# Designing a minibinder for a response regulator domain

A phenylalanine projects from a helix at the center of this site, with a loop on one side and an aspartate on another. The target is a response regulatory domain-containing protein, and the binder is a helical protein of 93 residues.

Target sequence: MNVMIVESRAELGALWMRHLQRQGYEVTLVMDQDAAIAALYQTDFDVIILDLVLEKGSAFAVADFASYRRPDARVIFVTNTSFFSDGSIFAHAPNACAFVQTETPPEDLAAMIEHYAAPR

Starting binder sequence: SREREKRNAAKYFLGFLLKIKGKSDEYRKFYKEILEDLKKGDLSFNEILDKIEKFLESKGEDEAAKIAENIFLYIKELFDNPKELYEVIEELL

The two are predicted to dock like this:
Amino acid sequence: MNVMIVESRAELGALWMRHLQRQGYEVTLVMDQDAAIAALYQTDFDVIILDLVLEKGSAFAVADFASYRRPDARVIFVTNTSFFSDGSIFAHAPNACAFVQTETPPEDLAAMIEHYAAPR
Amino acid sequence: SREREKRNAAKYFLGFLLKIKGKSDEYRKFYKEILEDLKKGDLSFNEILDKIEKFLESKGEDEAAKIAENIFLYIKELFDNPKELYEVIEELL
Repeated sequence: MNVMIVESRAELGALWMRHLQRQGYEVTLVMDQDAAIAALYQTDFDVIILDLVLEKGSAFAVADFASYRRPDARVIFVTNTSFFSDGSIFAHAPNACAFVQTETPPEDLAAMIEHYAAPR
Repeated sequence: SREREKRNAAKYFLGFLLKIKGKSDEYRKFYKEILEDLKKGDLSFNEILDKIEKFLESKGEDEAAKIAENIFLYIKELFDNPKELYEVIEELL
């Protein structure tokens, strides 16, 4: 099962990556738009963990490309704000499945990934 | 296609704007101001983003302001001017 993490904060990305790797996921960690798009060309991801704020590039460009190139991939958005906590900003994005805050414990994130990546 | 990308970028920005619209009366007035700015085309994308960032920061919504900047990075790659963006948003409304 393939998971991509798009996160500019290296310590947070590494924390999530290690936790998910312990759960047996194949994890790709990238830090910006260009790297995320390159990875999407190379690999079918089951789940994409996408921070809405990137240091370089736009998370929205990544989300749109993912919906086009990898329409079966499920996108979990990550943010620091409750302003978007109901997920309404992504009502038109067919791949969007969840909206979580940065403080979400890694075990809760892993449980969400298991739900959305599960075959149904 | 470039047209699909434009519509999707506009949908992200519209979703952002609709969240602002629903916050309170003060936010609703700001929403209407931004729509009018887009329609008139008197301001650049950077000037409109600056207005959005300053408004949200004045409300303590600094992370929402960063999200707006991220949306505008994508929009500026796709649209030539704010009036072009307004035309797509109006169709979605």

That central residue is the target's Phe60, and the binder's first and fourth helices meet over it. All structures and outcomes here come from a predictive model, and none is a laboratory measurement. Each trial mutates the working design, meaning the best binder so far.

## The fourth helix and the target loop

What happens with glutamine in place of Asn70, a fourth-helix residue that touches target Phe60 and makes backbone hydrogen bonds with Ser58 and Ala59?

The binder is predicted to bind far more tightly, and it becomes the working design. Gln70 retains those contacts, meets target Leu52 and Val53, and hydrogen-bonds to the backbone of Leu54 and Gly57. Its extra methylene probably carries the amide deeper into the loop.

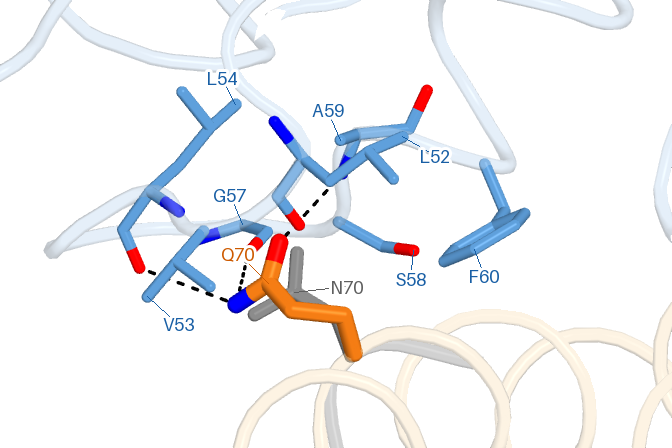
Glutamine (orange) in place of Asn70 (gray), with target residues in blue, including Leu54, Ser58 and Phe60. The close-ups each come from a single predicted structure, whose polar contacts are dashed; some don't hold up in repeat predictions, and the text doesn't count them.

What about arginine in place of neighboring Glu69, which has no lasting contact with the target?

Predicted binding hardly moves, so Glu69 stays. Arginine finds no steady partner either, which may explain why reversing the charge matters so little.

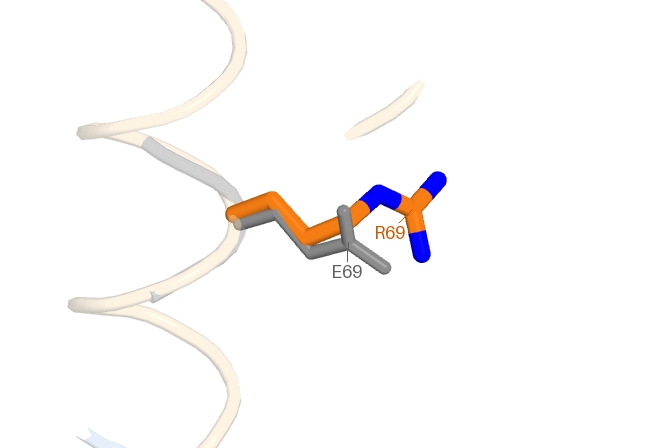
Arginine in place of Glu69, with no target residue near enough to show.

## The first helix and the rim

On the first helix, Asn8 touches and hydrogen-bonds to target Asp64. How does serine fare in its place?

The model expects similar binding, and Asn8 remains. Serine makes both contacts, so its hydroxyl appears to stand in for the amide.

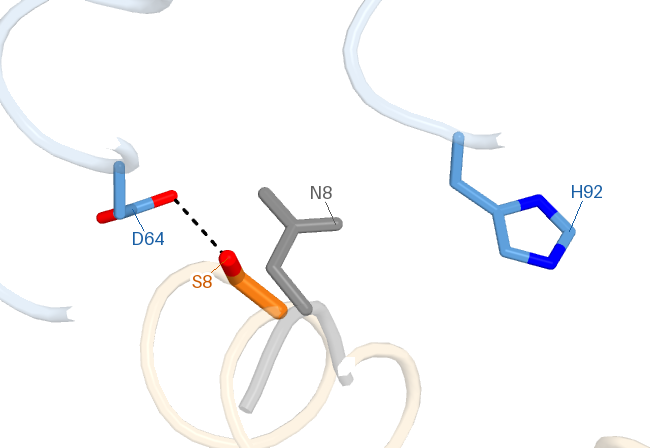
Serine in place of Asn8, near target Asp64 and His92.

Binder Ile20 rests on target Phe83, Glu63 lies against target Asn80 and Thr81, and Glu77 grazes target Gln33. What follows from phenylalanine in place of Ile20, aspartate in place of Glu63 and alanine in place of Glu77?

Together they are predicted to weaken binding greatly and are dropped. Phe20 and Asp63 keep the same partners, Ala77 has none, and binder Tyr12 trades target His92 for Ala93. These modest shifts do not explain the loss.

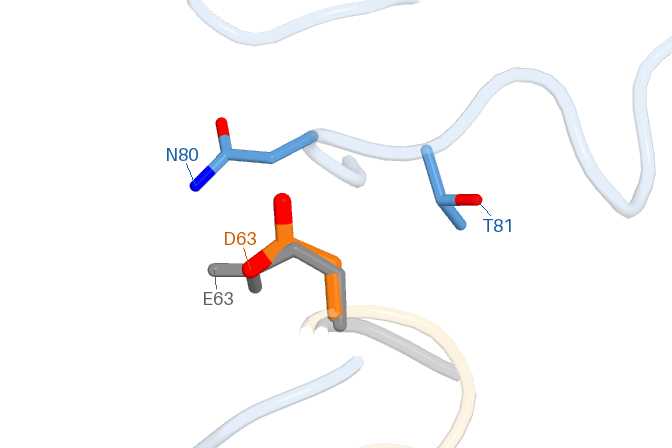
Aspartate in place of Glu63, beside target Asn80 and Thr81.

Binder Tyr12 sits among target Phe60, Phe90 and His92. What does phenylalanine in its place do?

Predicted affinity is about level, leaving the working design unchanged. The ring keeps all these neighbors, suggesting that the hydroxyl adds little.

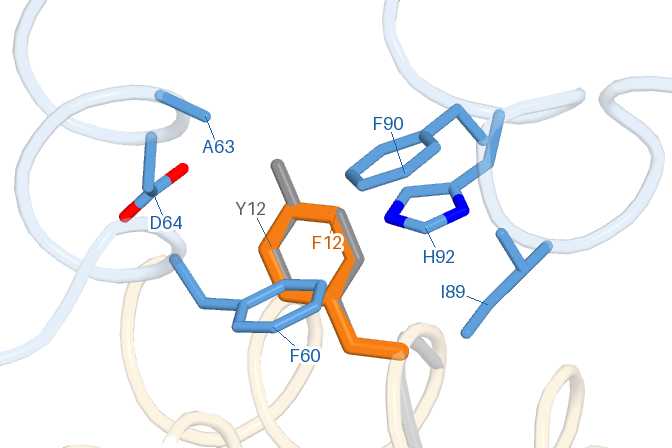
Phenylalanine in place of Tyr12, among target Phe60, Phe90 and His92.

What if phenylalanine in place of Tyr12 comes with valine in place of Ile20, on target Phe83, and glutamine in place of Glu77, near target Gln33?

This combination is predicted to strengthen binding, and all three mutations enter the working design. Phe12 and Val20 preserve their contacts and Gln77 hydrogen-bonds to target Gln33, although binder Tyr27 leaves target Phe83. The new bond is a plausible cause, but the trial does not isolate it.

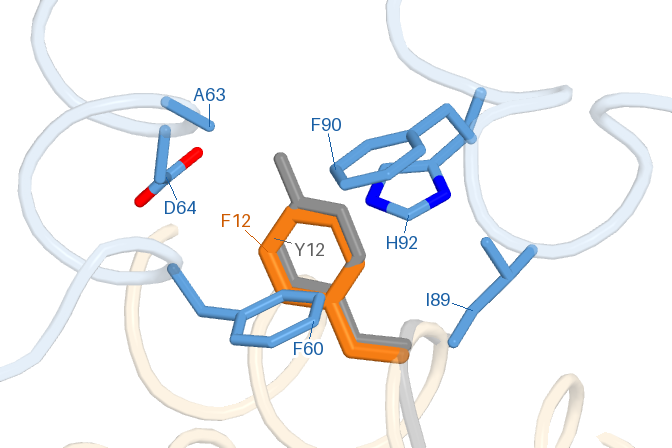
Phenylalanine in place of Tyr12, with target Phe60, Ile89, Phe90 and His92.

## Around the target's Phe60

Binder Glu5 lies near the like-charged target Asp64. Ile67 nestles against target Leu52, Phe60 and Phe84, while Tyr74 covers target Phe60 and Ala61 and hydrogen-bonds to Asp64. What comes of aspartate in place of Glu5, alanine in place of Ile67 and glutamate in place of Tyr74?

By the model, this variant is much less likely to bind, and it is discarded. No reliable bound arrangement emerges. Lost hydrophobic bulk and another negative charge near target Asp64 could both contribute.

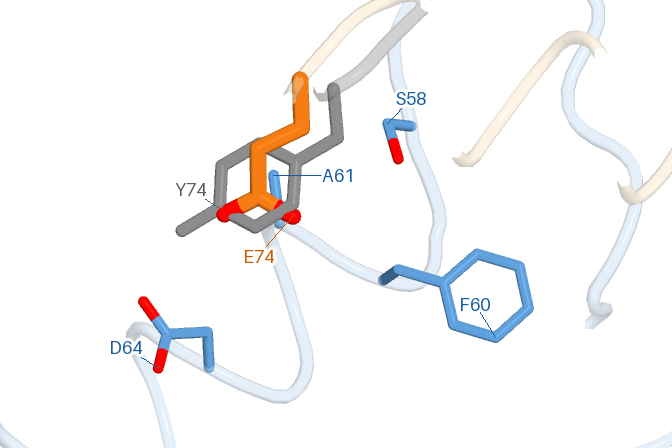
Glutamate in place of Tyr74, near target Phe60, Ala61 and Asp64.

Binder Phe16 touches target Phe84, Lys66 touches target Val53, and Gln70 bonds to the loop. How about leucine in place of Phe16, with arginine in place of both Lys66 and Gln70?

Much weaker binding is predicted, so none is kept. Leu16 and Arg66 retain their partners, but Arg70 holds only target Val53 and Leu54. Binder Ile67 also loses target Phe60, and Tyr74 its hydrogen bond. Arginine may fit the loop poorly, though its share of the loss is unknown.

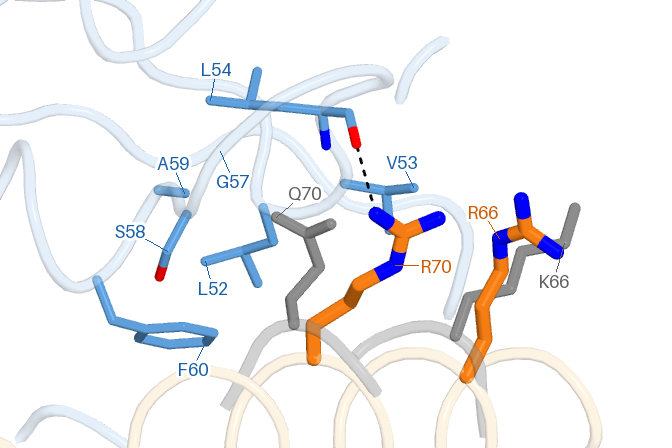
Arginine in place of Gln70 and Lys66, beside target Val53, Leu54 and Phe60.

Binder Lys11 leans on target His92, while Phe12 and Tyr74 both meet target Phe60. What is the effect of leucine in place of Lys11, isoleucine in place of Phe12 and lysine in place of Tyr74?

The set is expected to hurt badly and is left behind. The model cannot place the binder with confidence, perhaps because two rings around target Phe60 disappear together.

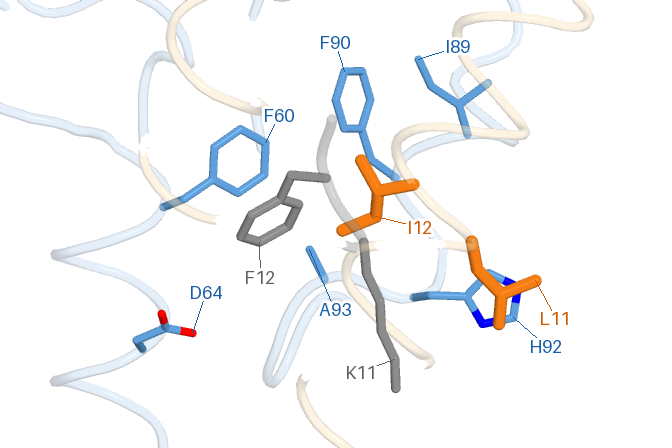
Isoleucine in place of Phe12 and leucine in place of Lys11, near target Phe60, Phe90 and His92.

Binder Ile67, Gln70 and Tyr74 all contact target Phe60. Where do valine in place of Ile67, asparagine in place of Gln70 and phenylalanine in place of Tyr74 lead?

Predicted binding falls sharply, and the working design stands. Val67 keeps its partners, but Asn70 no longer reaches target Leu52, Val53 or Leu54, and Phe74 cannot hydrogen-bond to target Asp64. The bond to target Gln33 also goes. Undoing the first trial's mutation probably accounts for part of the fall.

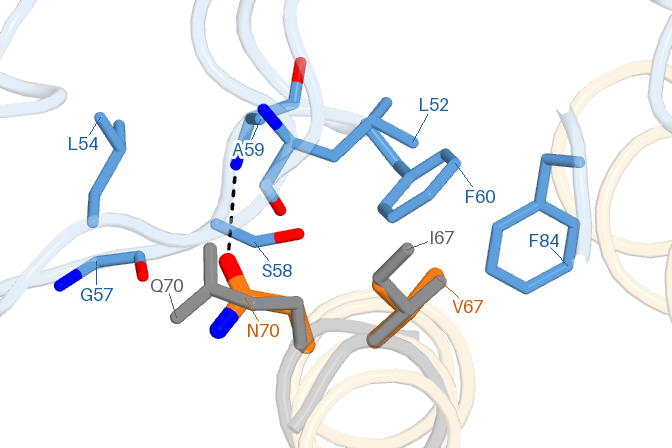
Asparagine in place of Gln70 and valine in place of Ile67, with target Leu52, Phe60 and Phe84.

And leucine alone in place of Ile67, amid target Leu52, Phe60 and Phe84?

This binder is predicted to bind more weakly, so Ile67 stays. Leucine keeps target Leu52 and Phe84 but exchanges Phe60 for Thr81. Since the two side chains are isomers, the position of the branch seems to matter.

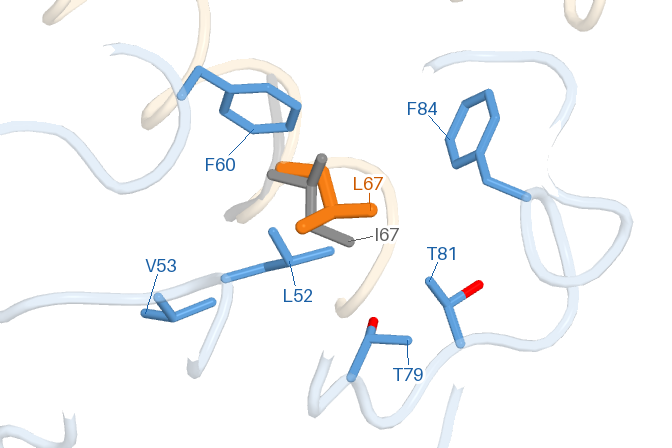
Leucine in place of Ile67, among target Leu52, Phe60, Thr81 and Phe84.

## The loops and their flanks

Binder Gln70 makes both nonpolar contacts and hydrogen bonds along the target loop. How does isoleucine do in its place?

The mutation is predicted to weaken binding severely and is not adopted. Ile70 touches target Val53 and Phe60 without any hydrogen bond, while binder Ile67 loses target Phe60 and Tyr74 its bond to target Asp64. Glutamine's amide may therefore help seat the whole helix.

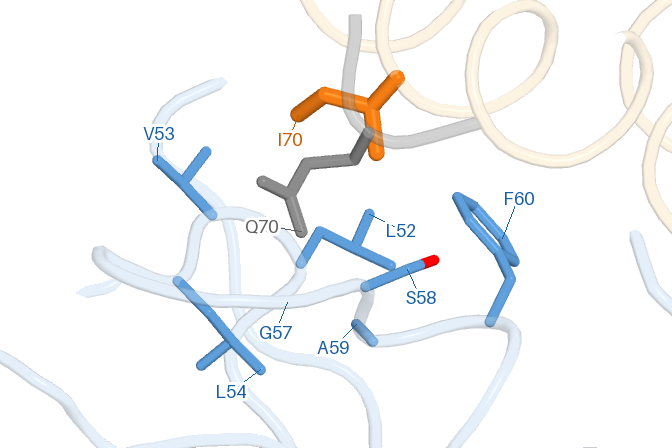
Isoleucine in place of Gln70, beside target Val53, Leu54 and Phe60.

Binder Arg4 forms a salt bridge with target Asp64 and touches Tyr68, Glu63 meets target Asn80 and Thr81, and Ile71 meets target Phe60. What results from methionine in place of Arg4, arginine in place of Glu63 and tyrosine in place of Ile71?

The model finds binding far less likely, and the mutations are set aside. The complex is too uncertain to read contacts from, but a missing salt bridge and crowding at target Phe60 are possible reasons.

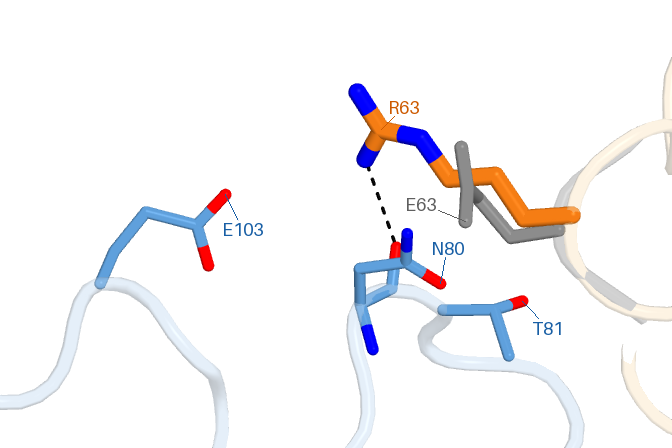
Arginine in place of Glu63, near target Asn80, Thr81 and Glu103.

Binder Lys11 contacts target His92, Gln70 holds the loop, and Leu73 lies on target Ser58. What about tyrosine in place of Lys11, arginine in place of Gln70 and isoleucine in place of Leu73?

The variant is predicted to bind much more weakly and goes no further. Tyr11 and Ile73 keep those partners, the latter adding target Gly57, but Arg70 loses target Leu52, Val53 and Ala59. Arginine is again a suspect, though never tried alone at this position.

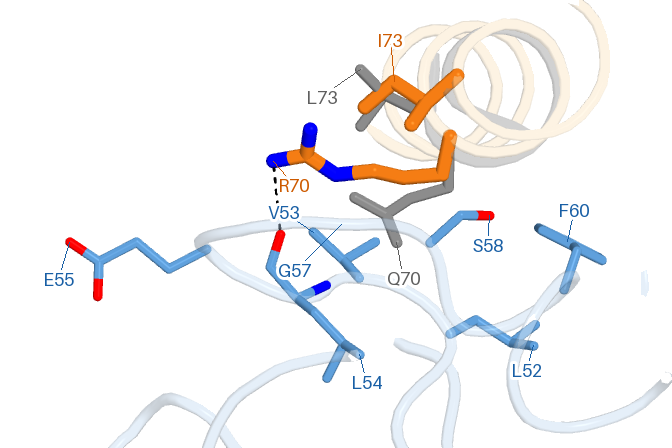
Arginine in place of Gln70 and isoleucine in place of Leu73, along target Leu54, Gly57 and Ser58.

Binder Asn8 now touches target His92 as well as Asp64. What does serine in its place do in this setting?

It is expected neither to help nor to hurt appreciably, so Asn8 is retained. Ser8 hydrogen-bonds to both target residues, but the added bond may merely replace one with water.

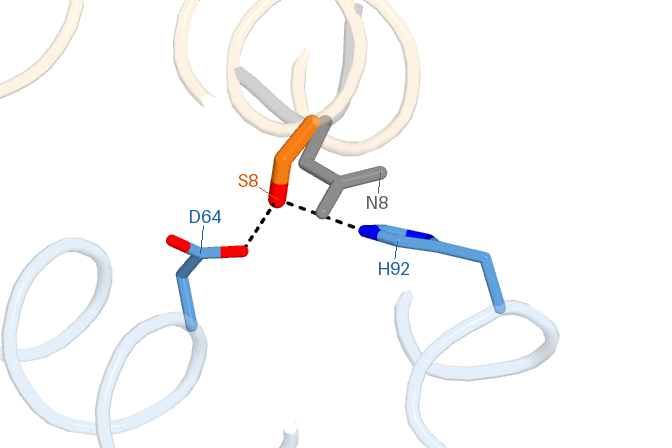
Serine in place of Asn8, with target Asp64 and His92.

Binder Glu5 sits near target Asp64, Phe16 against target Phe84, and Gln70 against the loop. What happens with valine in place of both Glu5 and Phe16, plus tyrosine in place of Gln70?

These mutations are expected to hurt greatly and are rejected. Val5 only brushes target Asp64, Val16 still meets target Phe84, and Tyr70 keeps just target Val53. The lost loop bonds likely contribute, as may binder Ile67 slipping off target Phe60.

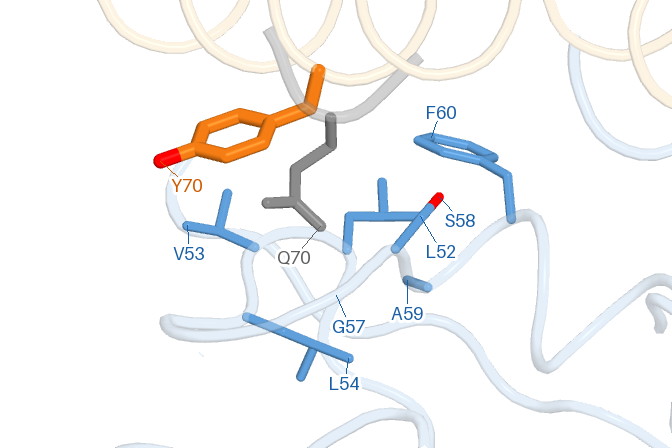
Tyrosine in place of Gln70, near target Val53, Leu54 and Phe60.

## The whole interface

The best design carries Phe12, Val20, Gln70 and Gln77. Its interface is modelled with confidence, and it is predicted to bind far more tightly than the starting binder.

Final binder sequence: SREREKRNAAKFFLGFLLKVKGKSDEYRKFYKEILEDLKKGDLSFNEILDKIEKFLESKGEDEAAKIAEQIFLYIKQLFDNPKELYEVIEELL

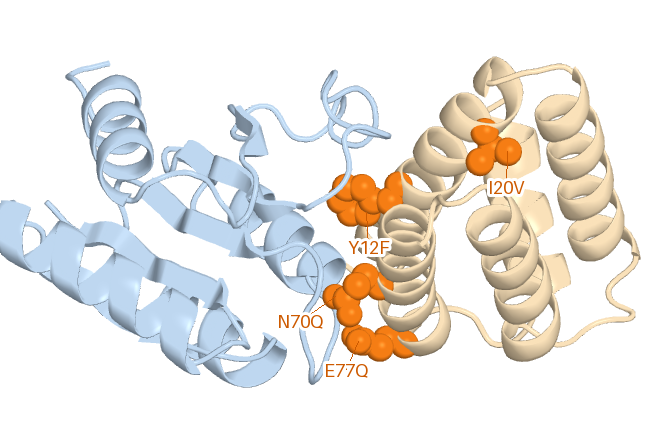
The final complex, with the target pale blue, the binder pale orange and side chains that differ from the start as orange spheres.

Above all, the predictions favor glutamine at binder position 70, where its amide reaches the backbone of the target loop. Around target Phe60, they favor isoleucine over leucine at binder position 67 and accept phenylalanine or tyrosine at 12.

Other preferences rest on combined mutations and are less certain. They include hydrophobic Ile71 against target Phe60, Tyr74 and Arg4 as polar partners for target Asp64, Phe16 and Val20 against target Phe84 and Phe83, and Gln77 bonding to target Gln33. Binder positions 8 and 69 tolerate the replacements tried.

The predictions argue against shorter, nonpolar, aromatic or positively charged side chains at position 70, and against combinations that strip or crowd the packing around target Phe60.